Researcher: Which surface does this nanobody cover on its target, a Rap1a/Tai family immunity protein from Gammaproteobacteria?

The target sequence is MKRINPYMLSIAMLLTFSFPSYADGNDLLDNCLAAEKFMDTQEMNNPFGIGVCFGMVQGVRNTMSILGKNKVVEACLPKNGITNGQATRIVVSYLKRNPAILHYDEVLLTMAAFGEAYPCK

The starting binder is QVQLQESGGGLVQPGGSLRLSCAASGDISGITAMGWYRQAPGHQRELVAVKLSNGFALYTESVKGRFTISRDNARKMVYLQMNSLKPEDTAVYYCNAEGSEEIGDEYEAYDYWGQGTQVTVSS

The predicted pose of the binder on its target:
Amino acid sequence: MKRINPYMLSIAMLLTFSFPSYADGNDLLDNCLAAEKFMDTQEMNNPFGIGVCFGMVQGVRNTMSILGKNKVVEACLPKNGITNGQATRIVVSYLKRNPAILHYDEVLLTMAAFGEAYPCK
Amino acid sequence: QVQLQESGGGLVQPGGSLRLSCAASGDISGITAMGWYRQAPGHQRELVAVKLSNGFALYTESVKGRFTISRDNARKMVYLQMNSLKPEDTAVYYCNAEGSEEIGDEYEAYDYWGQGTQVTVSS
Repeated sequence: MKRINPYMLSIAMLLTFSFPSYADGNDLLDNCLAAEKFMDTQEMNNPFGIGVCFGMVQGVRNTMSILGKNKVVEACLPKNGITNGQATRIVVSYLKRNPAILHYDEVLLTMAAFGEAYPCK
Repeated sequence: QVQLQESGGGLVQPGGSLRLSCAASGDISGITAMGWYRQAPGHQRELVAVKLSNGFALYTESVKGRFTISRDNARKMVYLQMNSLKPEDTAVYYCNAEGSEEIGDEYEAYDYWGQGTQVTVSS
């Protein structure tokens, strides 16, 4: 006969206590700091976070470029694009300078970073 | 210091409209976000809309397409146009401003809140 271990039930409850939350500017900053460190030193302390950062900055940047300037996308990205490395540095600088808004959605903050770096005239 | 003053709340029937105003005074040069939160009785305060200094806005899902946030930087005003109001929009609405200041080698966060304005949507 198999018995259900009471500690296994407690472990399951602890796992369900971990709320999935939307990723915010704090998560973005952590991941993109790891990516920046990797670019500078080849150190891969957080390979998953590095990949998430590069995917985020590439995905948002490409979407903004496809959509072009409009009332929602207030940015004028360079026509020839920028690298994931340059995009990562722009995002890290923006987030470090703006700790008060790190609780907002990471996609919003990524767009805001590019909007600050590449304003439309 | 930044001070925030809300106005424009009141009683309105379902389907009606209100425009909330928030006047900021003081030095707003470090403010990177201005927006609106609301709190209904027995609920936690929730984001309604926020507008970042670079123009991007975020809305909570329940108000998308009905509410519009805007800013008039020259007059130091932020507005919330609320259309197609529903009873579930009944709450105290708070103006909020969020900013950062460079201190030494780091940036420190700060925020300011208005006193709140009551919005009641009832027949």

Modeller: It covers a target loop carrying Pro99, Ala100 and Tyr104, the following helix with Leu108, Met111 and Ala112, and a neighbouring loop around Val73. All structures and binding effects described here are computed predictions, not measurements.

Researcher: Take p.Met34Val + p.Tyr107Trp + p.Tyr110Phe. In the binder's CDR3 loop, Tyr107 rests against target Arg97 and Pro99, and Tyr110 grazes target Ala100. CDR1's Met34 has no steady contact.

Modeller: The variant is a poorer predicted binder, so the start remains the incumbent, our best design so far. Trp107 adds target Lys96, and binder Phe56 gains target Leu108. These extra contacts don't explain the decline.

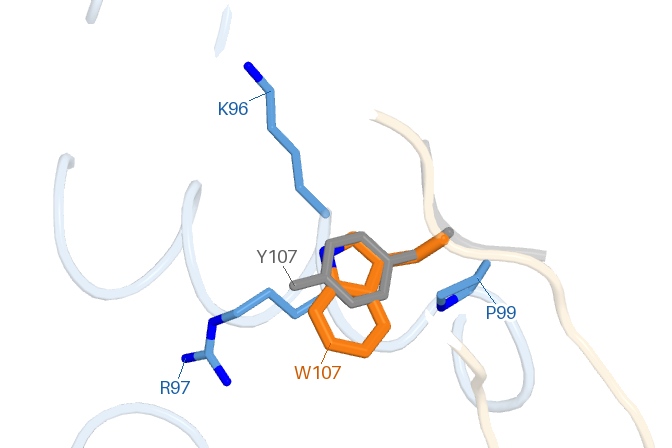
The p.Tyr107Trp replacement, old side chain gray and new orange, with target Lys96, Arg97 and Pro99 in blue. Dashes in these pictures mark polar contacts in a single prediction; the text goes by what most predictions agree on, which may be fewer bonds.

Researcher: What about p.Gly99Ala + p.Tyr107Trp? CDR3's Gly99 only brushes target Ala100.

Modeller: The pair is predicted to weaken binding. Trp107 again reaches target Lys96, while binder Leu52 and Ser100 gain target Ile101 and Asn98, respectively. The cost isn't evident from these contacts.

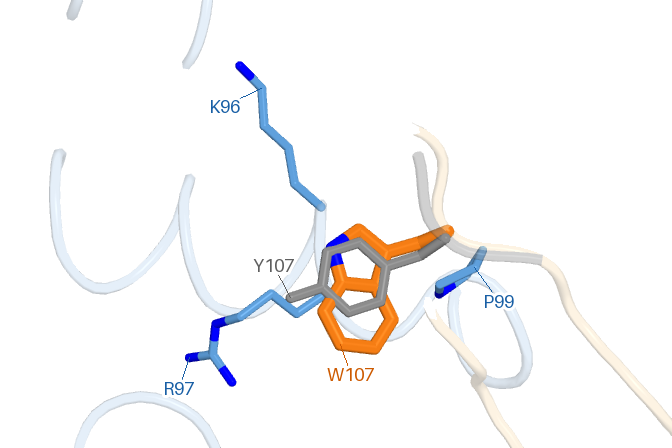
The p.Tyr107Trp replacement beside target Lys96, Arg97 and Pro99, with the old binder laid onto the new pose.

Researcher: And p.Ser100Phe + p.Ala109Met? Both CDR3 residues touch target Pro99, and Ala109 also meets target Ala100.

Modeller: That is predicted to be very harmful. No reliable binding arrangement emerges, perhaps because larger side chains cannot fit so close to the target loop.

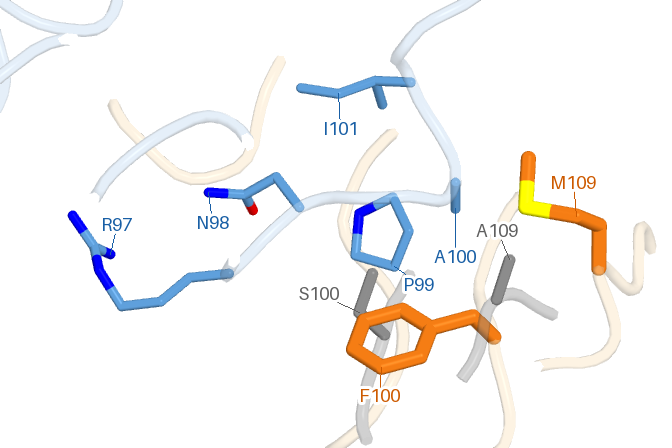
The p.Ser100Phe + p.Ala109Met replacements beside target Arg97 through Ile101.

Researcher: CDR2's Phe56 lies against target Val72, Val73, Glu74, Met111 and Ala112, while CDR3's Asn96 skims target Tyr104. What does p.Phe56Asn + p.Asn96Thr do?

Modeller: It is predicted to impair binding. Asn56 keeps only target Met111, Thr96 has no steady partner, and binder Asn54 loses its hydrogen bond to target Ala112's backbone. A small amide probably covers this largely nonpolar patch poorly.

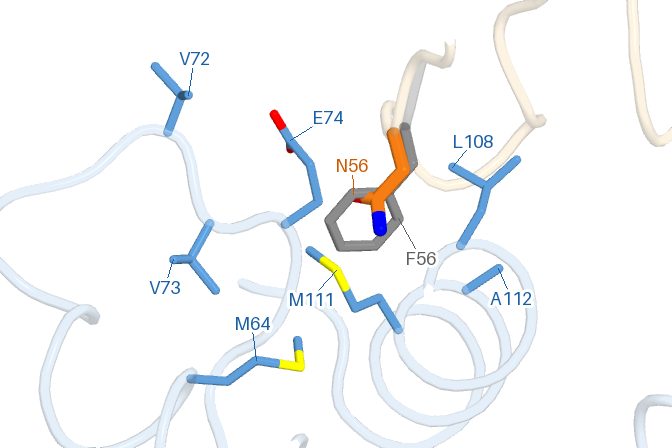
The p.Phe56Asn replacement near target Val72, Val73, Glu74, Met111 and Ala112.

Researcher: Does p.Phe56Tyr + p.Gly99Ala differ, with a ring at that patch and a methyl near target Ala100?

Modeller: It too is a poorer predicted binder. Tyr56 touches target Val73, Leu108 and Met111 but loses Val72, Glu74 and Ala112, while binder Leu52 gains target Ile101. The hydroxyl may displace the ring, though Ala99 could contribute.

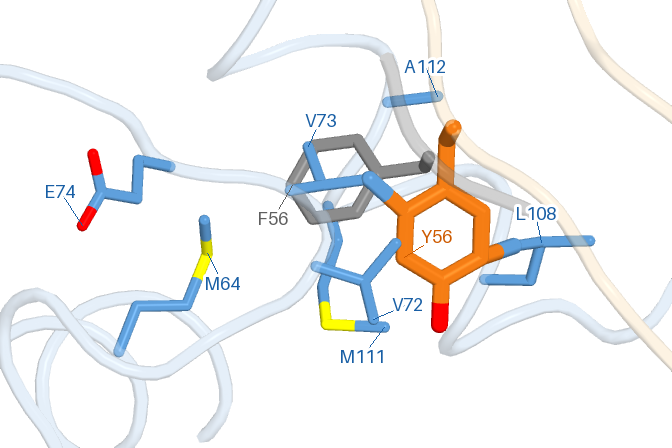
The p.Phe56Tyr replacement near target Val73, Leu108 and Met111.

Researcher: Consider p.Asn54Thr + p.Glu98Asp. CDR2's Asn54 touches target Ala112 and hydrogen-bonds to its backbone. CDR3's Glu98 hydrogen-bonds to target His103 and Tyr104, also leaning on the latter.

Modeller: This is predicted to improve binding and becomes the incumbent. Thr54 fits against target Ala112 and Glu116; Asp98 meets target Ala100 and keeps the Tyr104 bond. A snugger fit may outweigh the lost hydrogen bonds, but neither replacement can be credited alone.

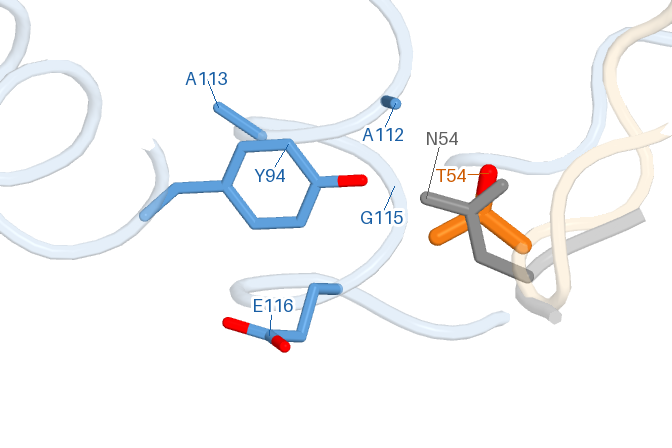
The p.Asn54Thr replacement near target Tyr94, Ala112 and Glu116.

Researcher: On that background, how does p.Leu58Ser + p.Tyr107Trp fare? CDR2's Leu58 contacts target Leu108, and binder Tyr107 still covers target Arg97 and Pro99.

Modeller: It is predicted to be harmless, with no clear gain, so the incumbent stays. Ser58 retains target Leu108 and Trp107 adds target Lys96, but binder Phe56 loses target Val73 and Glu74. Gains and losses may cancel.

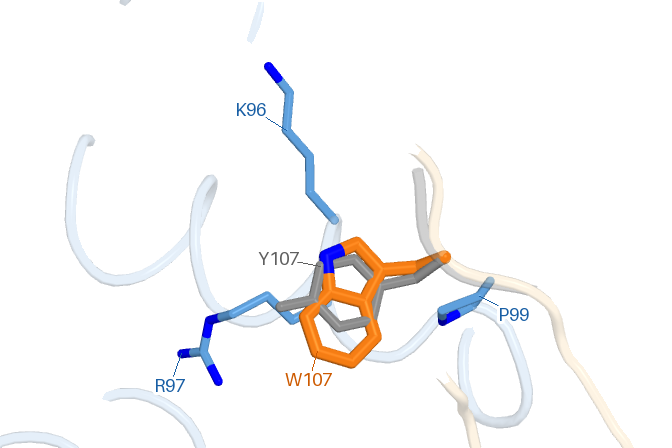
The p.Tyr107Trp replacement beside target Lys96, Arg97 and Pro99.

Researcher: What of p.Ala33Leu + p.Thr54Leu? CDR1's Ala33 lightly touches target Ile101 and Tyr104; binder Thr54 meets target Ala112 and Glu116.

Modeller: Together they are predicted to diminish binding sharply. The complex cannot be modelled confidently; either leucine might crowd the interface.

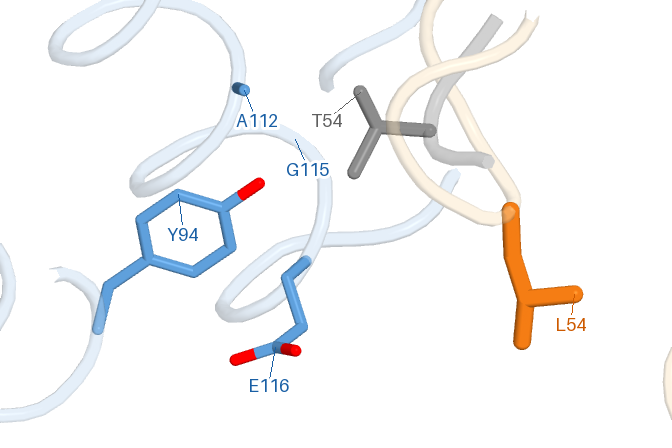
The p.Thr54Leu replacement near target Tyr94, Ala112, Gly115 and Glu116.

Researcher: And p.Ser100Trp + p.Tyr107Trp, where both original residues touch target Pro99?

Modeller: That is a far poorer predicted binder, with no dependable placement. Since Trp107 is tolerated in another combination, and Phe100 accompanies a similar collapse, bulk at binder position 100 is the likelier problem.

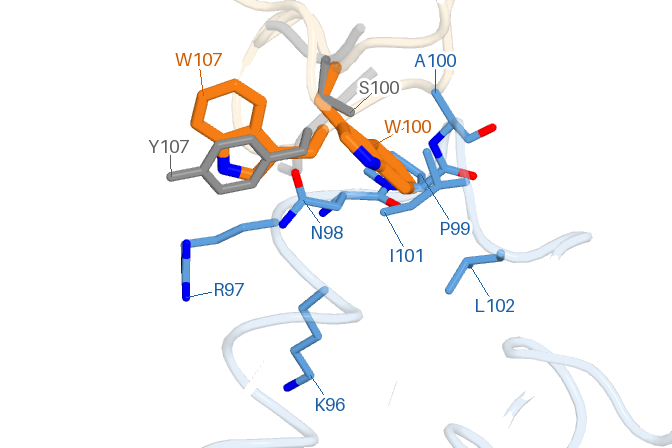
The p.Ser100Trp + p.Tyr107Trp variant laid onto the earlier design's pose, beside target Lys96 through Leu102.

Researcher: In the incumbent, Phe56 spans target Met64, Val73, Glu74, Met111 and Ala112, and Tyr110 grazes target Ala100. What follows from p.Phe56Ala + p.Tyr110Glu?

Modeller: The combination is predicted to weaken binding greatly. Ala56 merely brushes target Val72 and Leu108, and Glu110 stays peripheral. Binder Ser100 gains a hydrogen bond to target Arg97's backbone, probably too little to offset the missing ring.

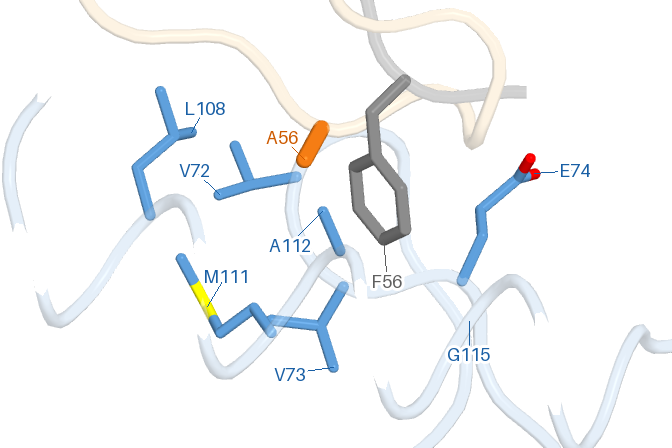
The p.Phe56Ala replacement near target Val72, Val73, Leu108 and Met111.

Researcher: How about p.Gly99Val + p.Glu108Lys? These CDR3 residues scarcely reach target Ala100 and Pro99, respectively.

Modeller: They are predicted to strengthen binding, and both carry forward. Their own contacts stay marginal, but binder Leu52 and Asp98 gain target Ile101, and binder Ser100 gains target Asn98. Valine may stiffen CDR3, or the charge reversal may help.

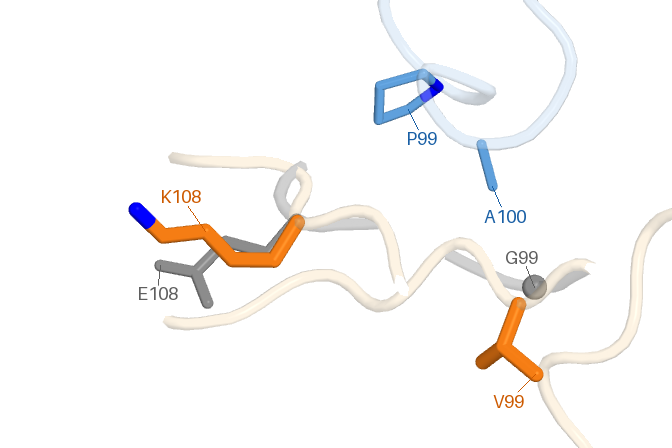
The p.Gly99Val + p.Glu108Lys replacements beside target Pro99 and Ala100.

Researcher: Then p.Val99Ala + p.Tyr107Arg? The valine skims target Ala100; the tyrosine lies on target Arg97 and Pro99.

Modeller: This is predicted to impair binding severely. Arg107 keeps both partners and hydrogen-bonds to target Arg97's backbone, but the newly gained contacts with target Ile101 and Asn98 vanish. CDR3 may loosen, and arginine may be unwelcome beside the target's positive Lys96 and Arg97.

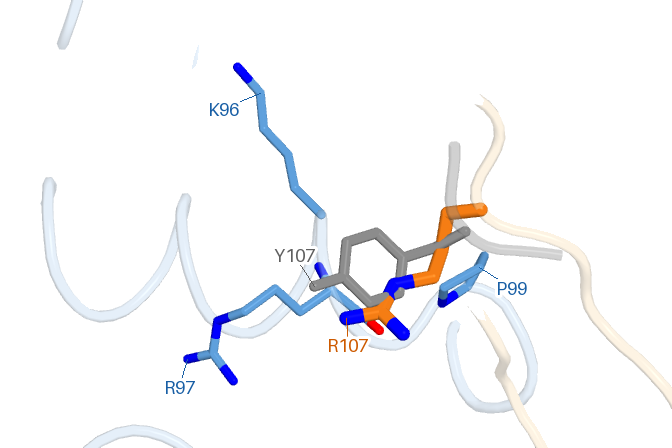
The p.Tyr107Arg replacement beside target Lys96, Arg97 and Pro99.

Researcher: Take p.Val50Phe + p.Thr54Ser + p.Asn96Tyr. CDR2's Val50 presses on target Tyr104, which binder Asn96 grazes, and Thr54 touches target Ala112.

Modeller: The set is predicted to be very harmful. No trustworthy arrangement results; the added rings might leave target Tyr104 too little room.

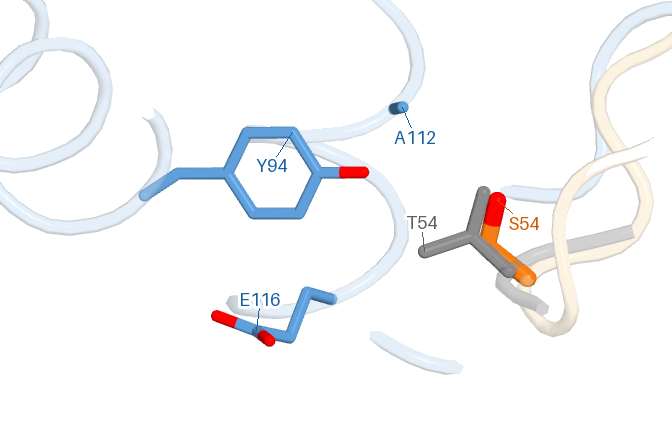
The p.Thr54Ser replacement near target Tyr94, Ala112 and Glu116, with the variant laid onto the earlier design's pose.

Researcher: And p.Val50Lys + p.Tyr110Phe, changing the valine against target Tyr104 and the tyrosine skimming target Ala100?

Modeller: A much poorer predicted binder results. Lys50 touches and hydrogen-bonds to target Tyr104, and binder Leu58 and Phe56 gain target Tyr104 and Leu108, respectively. However, framework Tyr37 loses its bond to Tyr104, framework Leu47 loses its packing there, and binder Leu52 leaves target Ile101. The charge probably disrupts a mostly nonpolar pocket.

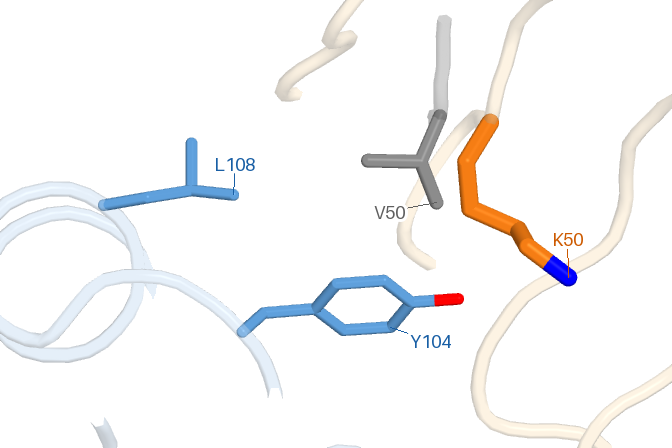
The p.Val50Lys replacement beside target Tyr104 and Leu108.

Researcher: What about p.Val50Ile + p.Thr54Ser + p.Phe56Met? The originals contact target Tyr104, Ala112 and the patch around Met111, respectively.

Modeller: They are predicted to diminish binding greatly. Ile50 and Ser54 keep their partners. Met56 retains target Val73 and Met111 but trades Met64, Glu74 and Ala112 for Val72 and Leu108. A flexible chain may substitute poorly for a flat ring, although its effect isn't isolated.

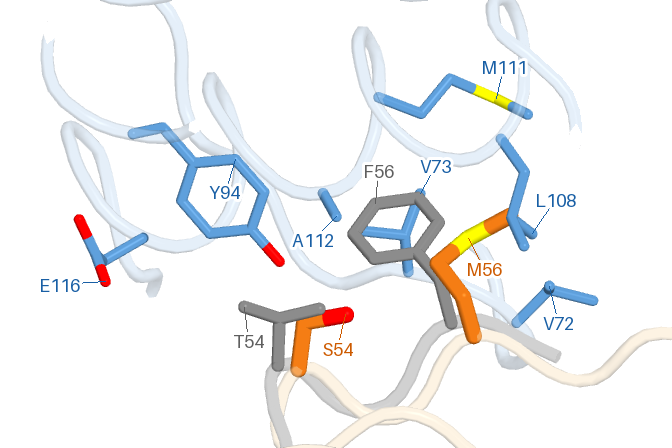
The p.Phe56Met + p.Thr54Ser replacements near target Val72, Val73, Leu108, Met111 and Ala112.

Researcher: Consider p.Thr32Val + p.Ser53Arg + p.Ala57Thr. CDR1's Thr32 brushes target Asn98, Ala100 and Ile101. In CDR2, Ser53 has no steady contact and Ala57 grazes target Leu108.

Modeller: This variant is predicted to boost binding and becomes the incumbent. The new residues remain as peripheral as the old, so their contacts don't explain the gain.

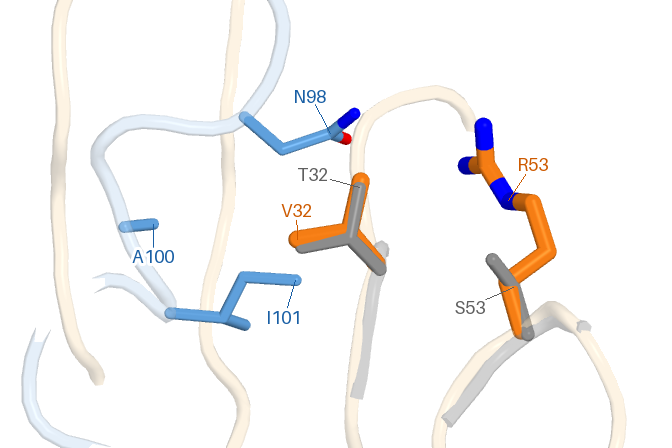
The p.Thr32Val + p.Ser53Arg replacements with target Asn98, Ala100 and Ile101.

Researcher: Which design is best overall?

Modeller: That one, a far better predicted binder than the start, with a confidently modelled interface. It carries p.Thr32Val + p.Ser53Arg + p.Asn54Thr + p.Ala57Thr + p.Glu98Asp + p.Gly99Val + p.Glu108Lys.

Its sequence is QVQLQESGGGLVQPGGSLRLSCAASGDISGIVAMGWYRQAPGHQRELVAVKLRTGFTLYTESVKGRFTISRDNARKMVYLQMNSLKPEDTAVYYCNADVSEEIGDEYKAYDYWGQGTQVTVSS

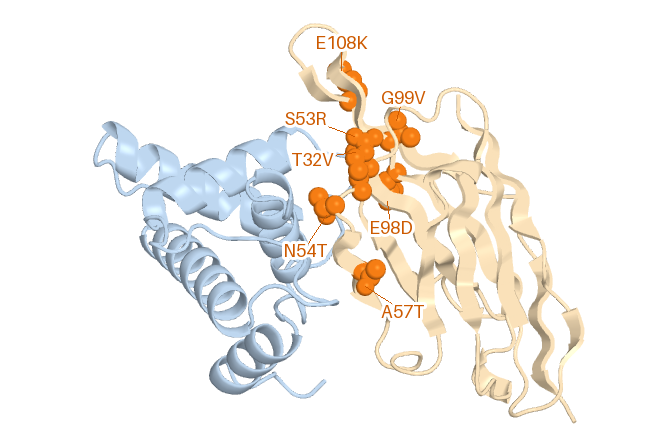
The whole final complex, target pale blue and binder pale orange, with side chains that differ from the start as orange spheres.

Researcher: So what does this target want from a binder?

Modeller: The predictions favor enclosing target Tyr104 with the binder's nonpolar Leu47 and Val50, with hydrogen bonds from its Tyr37 and Asp98. Along the helix, they favor binder Leu52 and Leu58 against target Leu108, a compact Thr54 against target Ala112, and Phe56's ring across the patch around target Met111. Beside target Pro99, they favor keeping binder Ser100 and Ala109 small and Tyr107 aromatic, with no evident benefit from tryptophan. Peripheral replacements, including binder Val99, are predicted to be helpful in their groups.

Judging from combined replacements, the predictions argue against bulk at binder position 100, a charge or ring at 50, and giving up Phe56. Large side chains at 33, 54, 96 and 109, and arginine at 107, are also suspect.